# A helical minibinder against a carboxymuconolactone decarboxylase family protein

The target was a carboxymuconolactone decarboxylase family protein from Enterobacterales. Its site was a mostly helical surface, edged by loops, that mixed charged and hydrophobic side chains.

Target sequence: MGYRLNYGRTSPDGVLAFCEVDAYLNQSDLEETLIDLVYLRVSQLNGCAYCTDLHIRMLTKDGLNAGKLAMVQVWAFTEGLFSPKEKAALAWAEHITLIHNATLRHEQAPNLSEFFTDKELCDLTLAIGLMNAYNRLAVSFRNAPHAATECQNCL

Starting 90-residue binder: SVFSWEEALYFFILGLRFIAKVAKKLGDSESPLAQKTKKRALALARKALKDEDDDAMKKLFEAPLKYGEKTGEENASDAKEFRAGLKRAN

Predicted starting complex, target first:
Amino acid sequence: MGYRLNYGRTSPDGVLAFCEVDAYLNQSDLEETLIDLVYLRVSQLNGCAYCTDLHIRMLTKDGLNAGKLAMVQVWAFTEGLFSPKEKAALAWAEHITLIHNATLRHEQAPNLSEFFTDKELCDLTLAIGLMNAYNRLAVSFRNAPHAATECQNCL
Amino acid sequence: SVFSWEEALYFFILGLRFIAKVAKKLGDSESPLAQKTKKRALALARKALKDEDDDAMKKLFEAPLKYGEKTGEENASDAKEFRAGLKRAN
């Protein structure tokens, strides 16, 4: 896999500091699957093929239902696949990731207090920020991903 | 090199998640053992990322497995990936 700039070898301590934030989040009150769903949605929004593929594989390994996984990108139009708490987190992921659009359109932030404590909301927002940072590194510095190289009969 | 830095990063993340998950299950997120294991894994990951050091990578698989043994979680499903990685390294 090629790079315009190999950020993992160039700035390893910075990349590893991001990984420590992920470890903090997995010790928090947020469920791991909820965090990974948010990571996947953020990666889809940012068009990060590498990160999208990674989080699909992680959710599949953790046993997420295949139909539910396939519907993450259209979560708002589904019924019976995502809990109200999951829908709130996915809405928040979209709001924060697309904050420039919300600001320009004077959109109000979703109210998440029904589902999240202040600490959980802050930690969820940290997770969204972290994945946006990972997505920017991958999109900016990776050549096109080669996920299809492992697929037979895709073309 | 058998492993890329991307694989090193992936398994480092999985290792930190495993340690965090076990520590949370045991109610001991601040334990000296968990902290020591995380610090060692970080040092090994840095070597694996920067130098593509296969010995560091082998030890990066071993660290979460040792933690699992010491905490009684050696048979957790998460440990399976580290055992598979260790087989590739050997």

All structures and outcomes here were predicted computationally, and none was tested by experiment. Each candidate was made from the running best, and its substitutions were carried forward only where stated.

## Helix 1 and the surrounding scaffold

The first candidate changed Trp5 to His, early in binder helix 1, and the prediction stayed about level. Tryptophan had lain along the target's Tyr3 and Asn6 through Arg9, hydrogen bonding to Tyr3 and Asn6, whereas the smaller histidine rested only against Arg9. New contacts elsewhere, including a salt bridge from binder Asp78 to target Lys61, may have compensated.

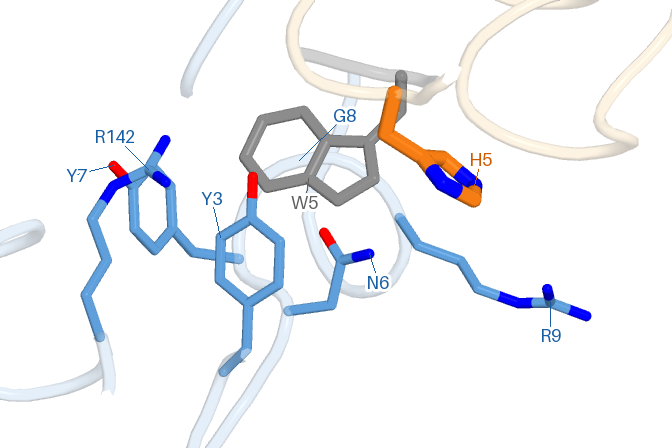
Trp5 to His, with the old side chain gray, the new one orange and target residues, including Tyr3, Asn6 and Arg9, blue. Dashes in these pictures mark polar contacts in a single prediction; the text counts only contacts that most of the models share.

Changing Phe12 to Trp and Lys24 to Tyr in helix 1, with Ser29 to Glu in the following loop, gave a far poorer predicted binder. Phe12 had sat against the target's Leu16 and Cys19, Lys24 had hydrogen bonded to its Ser28 backbone, and Ser29 had grazed its Gln27. The candidate could not be placed reliably, leaving the cause unresolved.

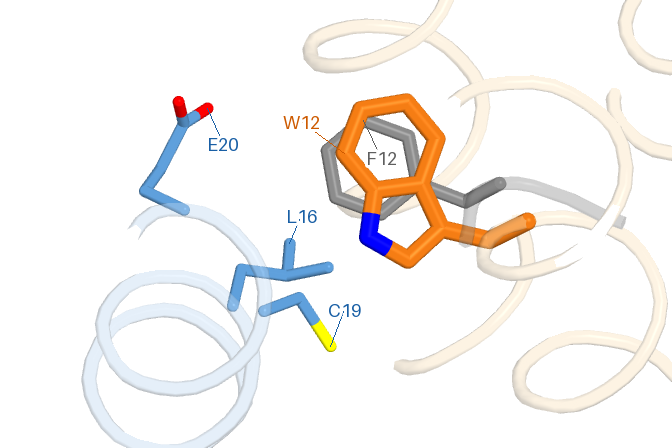
Phe12 to Trp beside target Leu16, Cys19 and Glu20.

Lys70 to Glu, in helix 3, made little difference to the prediction. Neither side chain kept a contact with the target, which probably explained why the charge reversal was tolerated.

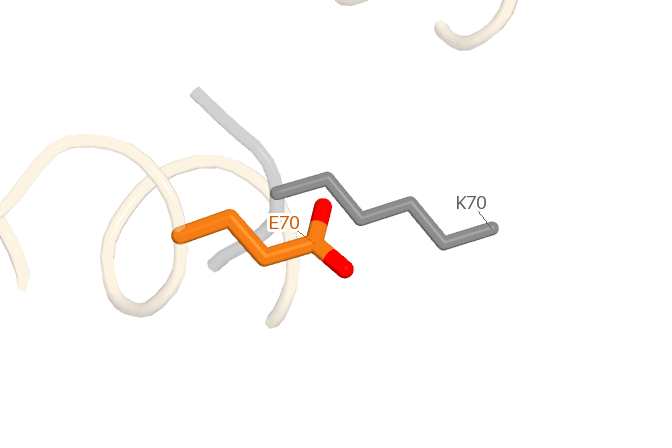
Lys70 to Glu, with no target residue near enough to be drawn.

## The middle of helix 1 and its neighbours

With Arg17 to Tyr, the modelled interaction got much weaker. Arginine had formed salt bridges with the target's Asp22, Glu32 and Asp36. Tyrosine still lay against target Asn26 and hydrogen bonded to Asp22, but a neutral ring was presumably a poor match for that cluster of negative charge.

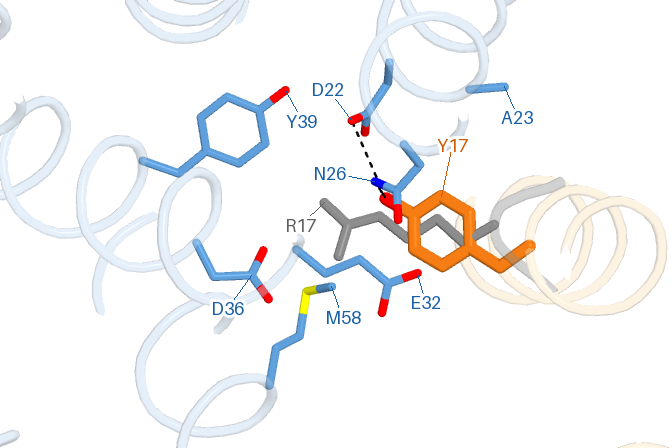
Arg17 to Tyr among target Asp22, Asn26, Glu32 and Asp36.

A candidate combining Lys21 to Tyr in helix 1, Lys38 to His in helix 2 and Glu52 to Ala in a loop came out far behind in the prediction. It removed the charges that had paired Lys21 with target Glu32 and Glu52 with target Arg9; Lys38 had only brushed target Gln27. Lost salt bridges may have mattered, but no dependable binding arrangement emerged and no substitution could be singled out.

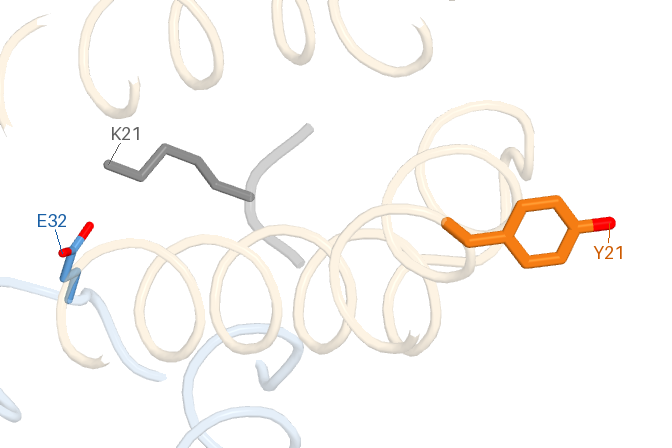
Lys21 to Tyr near target Glu32, with the candidate laid onto the earlier design's pose.

Phe12 to Ser produced a far better predicted binder, which became the running best. Serine gave up the ring's packing against target Leu16 and Cys19, scarcely reaching Leu16. Meanwhile, binder Glu6 gained a salt bridge to target Arg4 and a backbone hydrogen bond to target Tyr50, and binder Trp5 traded its hydrogen bonds to target Tyr3 and Asn6 for contact with Asn143. Removing a bulky ring may have let helix 1 settle more favorably.

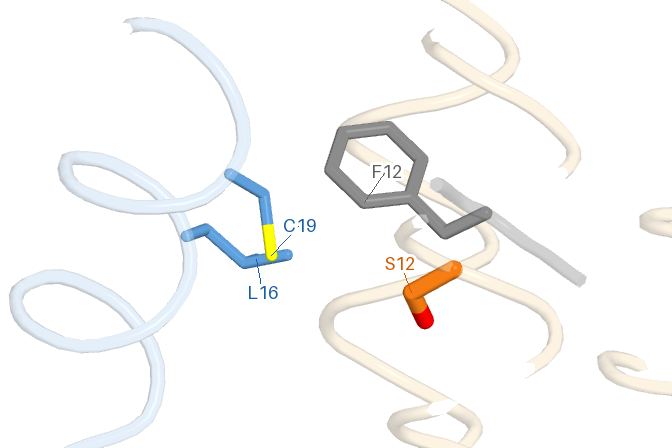
Phe12 to Ser beside target Leu16 and Cys19.

## Along helix 1 and into the loops

On the Ser12 background, Trp5 to Leu left the modelled interaction essentially unchanged. Leucine kept the packing against target Asn6 and Asn143 but lost Tyr7, suggesting that the full indole ring was dispensable.

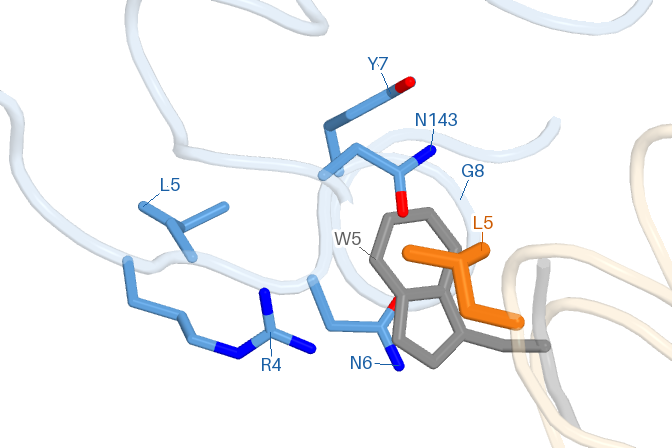
Trp5 to Leu near target Asn6, Tyr7 and Asn143.

Together, Tyr10 to Ile, Arg17 to Asn and Ser29 to Thr made a poorer predicted binder. In helix 1, Tyr10 had covered the target's Leu54, Arg57 and Met58, whereas isoleucine only skimmed its Tyr50 and Leu54. Asn17 hydrogen bonded to the target's Asn26 and Ala23 backbone but lost the salt bridges, and Thr29 replaced a hydrogen bond to target Gln27 with packing. The loss of charge fitted the earlier Tyr17 result, although its share here was not isolated.

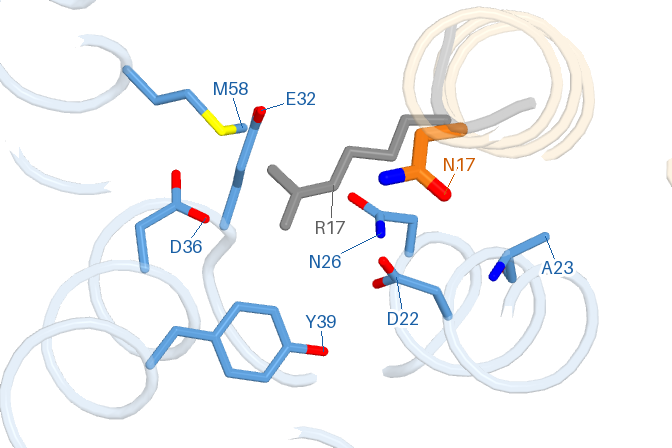
Arg17 to Asn among target Asp22, Ala23, Asn26, Glu32 and Asp36.

Ser12 to Ile, Ser29 to Pro and Pro64 to Leu jointly came out ahead in the prediction, and all were carried into the new running best. Ile12 lightly touched target Leu16 and Cys19, Pro29 lost the hydrogen bond to target Gln27, and position 64 in helix 3 had no lasting target contact either way. Binder Glu52 regained its salt bridge to target Arg9. These contacts did not clearly explain the gain. Removing a helical proline or stiffening the loop might have steadied the fold, but neither was tested alone.

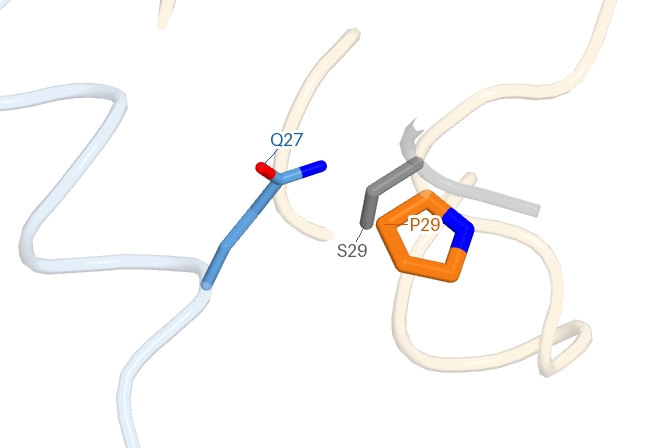
Ser29 to Pro beside target Gln27.

Glu52 to Gln, in the loop after helix 2, was about as good a predicted binder as the running best. The neutral amide lost both the salt bridge to target Arg9 and a hydrogen bond to target Asn6, so these contacts appeared to contribute little.

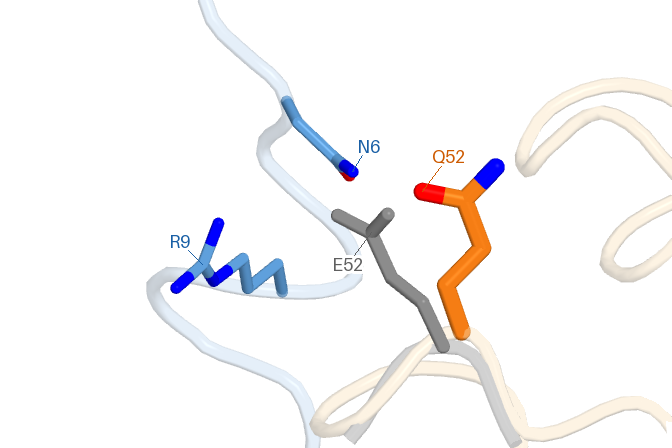
Glu52 to Gln near target Asn6 and Arg9.

## The two ends of helix 1 and the flanking helices

The prediction also held steady for Trp5 to Gln, Glu6 to Ser and Glu7 to Asn. Gln5 hydrogen bonded to target Asn6 but lost Tyr7 and Asn143. Ser6 kept the backbone hydrogen bond to target Tyr50 without the salt bridge to Arg4. Asn7 hydrogen bonded to target Arg57, where glutamate had only grazed His146 and Thr149. This end of the helix seemed to accommodate quite different chemistry.

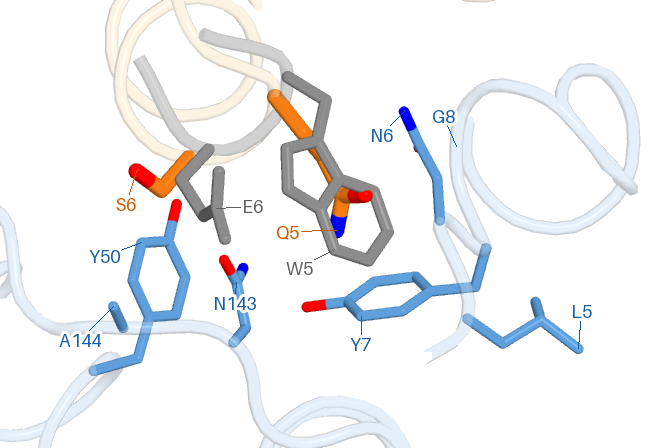
Trp5 to Gln and Glu6 to Ser near target Asn6, Tyr7, Tyr50 and Asn143.

The modelled interaction got weaker with Leu14 to Phe and Ala20 to Met in helix 1, plus Glu81 to Met in helix 4. Phe14 extended its packing from target Lys61 to Leu54 and Met58, while binder Tyr10 lost contact with Met58. Met20 kept alanine's contacts with target Ala23 and Gln27, and Met81 lost the salt bridge to target Arg57. Crowding near Tyr10 or the missing charge pair could have contributed, but the effects were not separated.

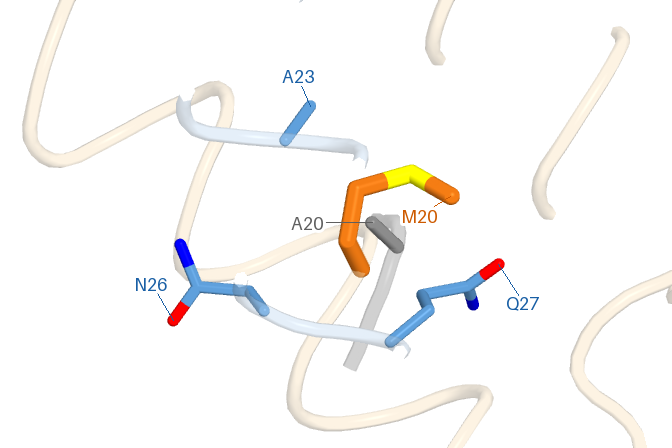
Ala20 to Met beside target Ala23, Asn26 and Gln27.

Combining Trp5 to Ile, Glu7 to Thr and Leu42 to Lys came out roughly even in the prediction. Ile5 retained only target Asn6, and Thr7 hydrogen bonded to target His146. In helix 2, Lys42 exchanged packing against target Leu16 for a salt bridge to Glu20, while binder Lys38 lost its own bridge to that residue. One lysine may simply have stood in for the other.

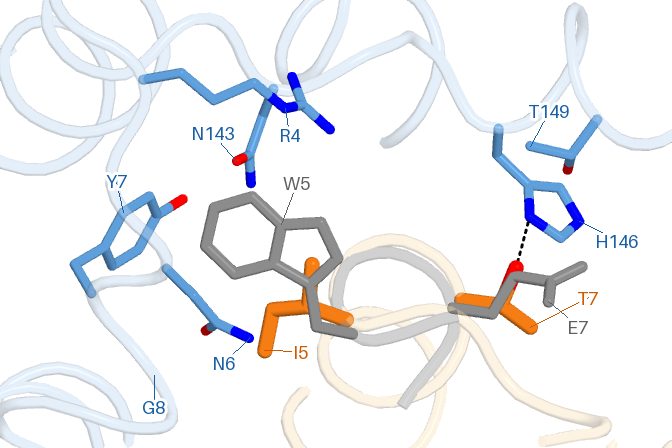
Trp5 to Ile and Glu7 to Thr near target Asn6, Asn143, His146 and Thr149.

Glu6 to Leu had no clear effect on the modelled interaction. Leucine preserved the packing against target Tyr50 and Asn143 and the backbone hydrogen bond to Tyr50. As with serine, the salt bridge to target Arg4 seemed expendable.

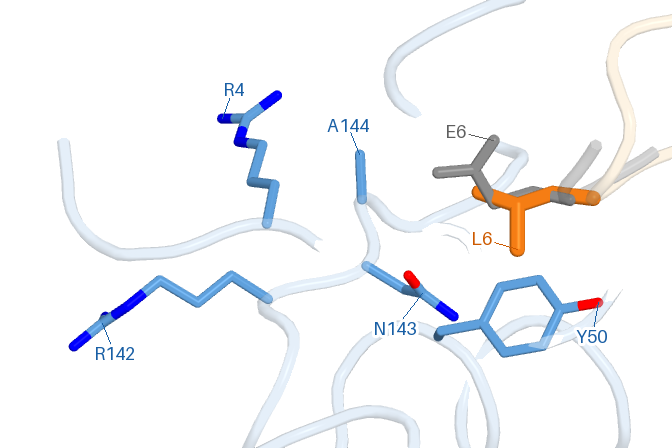
Glu6 to Leu among target Arg4, Tyr50 and Asn143.

Trp5 to Phe gave a comparable predicted binder. The smaller ring still met target Asn6, Tyr7 and Asn143 and also reached Gly8, consistent with an undemanding position.

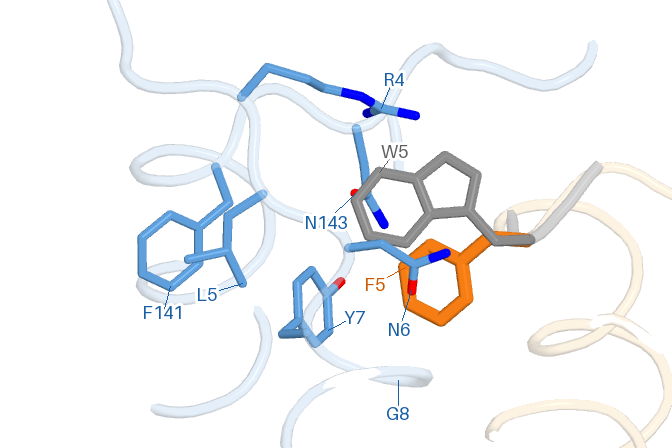
Trp5 to Phe near target Asn6, Tyr7, Gly8 and Asn143.

Lys21 to His came out behind in the prediction. Histidine still lay against target Glu32, but a hydrogen bond replaced the salt bridge, and binder Leu14 and Ser77 lost contacts with target Lys61. A shorter, mostly neutral side chain probably suited Glu32 less well, even though lysine had sat near the like charge of Lys61.

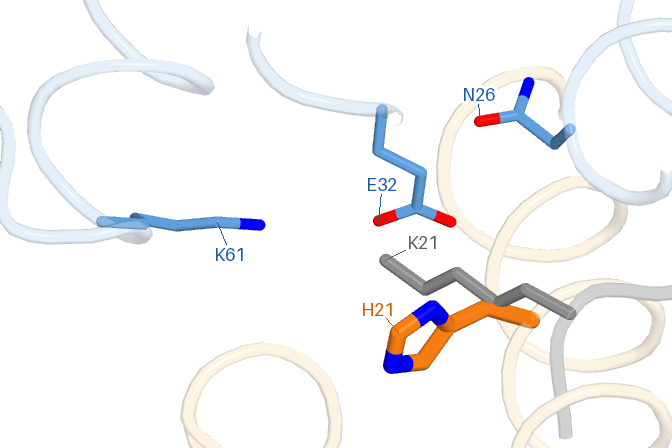
Lys21 to His near target Asn26, Glu32 and Lys61.

## The interface as a whole

The overall best design carried Phe12 to Ile, Ser29 to Pro and Pro64 to Leu. It was a far better predicted binder than the start, with a confidently modelled interface.

Final sequence: SVFSWEEALYFIILGLRFIAKVAKKLGDPESPLAQKTKKRALALARKALKDEDDDAMKKLFEALLKYGEKTGEENASDAKEFRAGLKRAN

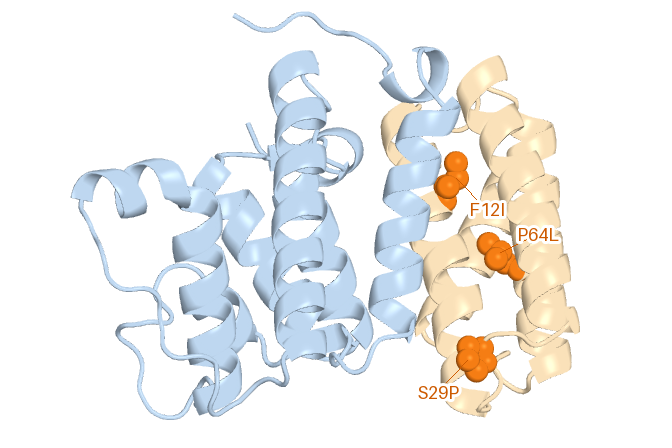
The final complex, with the target pale blue, the binder pale orange and side chains that differ from the start as orange spheres.

The predictions favored long, positively charged side chains on helix 1: Arg17 facing the target's Asp22, Glu32 and Asp36, and Lys21 facing its Glu32. They also favored a non-aromatic residue at binder position 12, serine or isoleucine, opposite target Leu16 and Cys19. Single substitutions supported the importance of each of these positions.

Evidence was less direct for Tyr10 against target Leu54 and Met58, Leu14 against target Lys61, Ala20 against target Ala23 and Glu81 paired with target Arg57, since these changed only in combinations, as did Pro29 and Leu64. Binder Ala45, Arg46 and Leu49 covered target Leu16 but were never varied. Positions 5 to 7 were permissive, and Lys42, Gln52 and Glu70 were tolerated. Above all, the predictions argued against an aromatic ring at binder position 12 and against removing the positive charge at 17 or 21.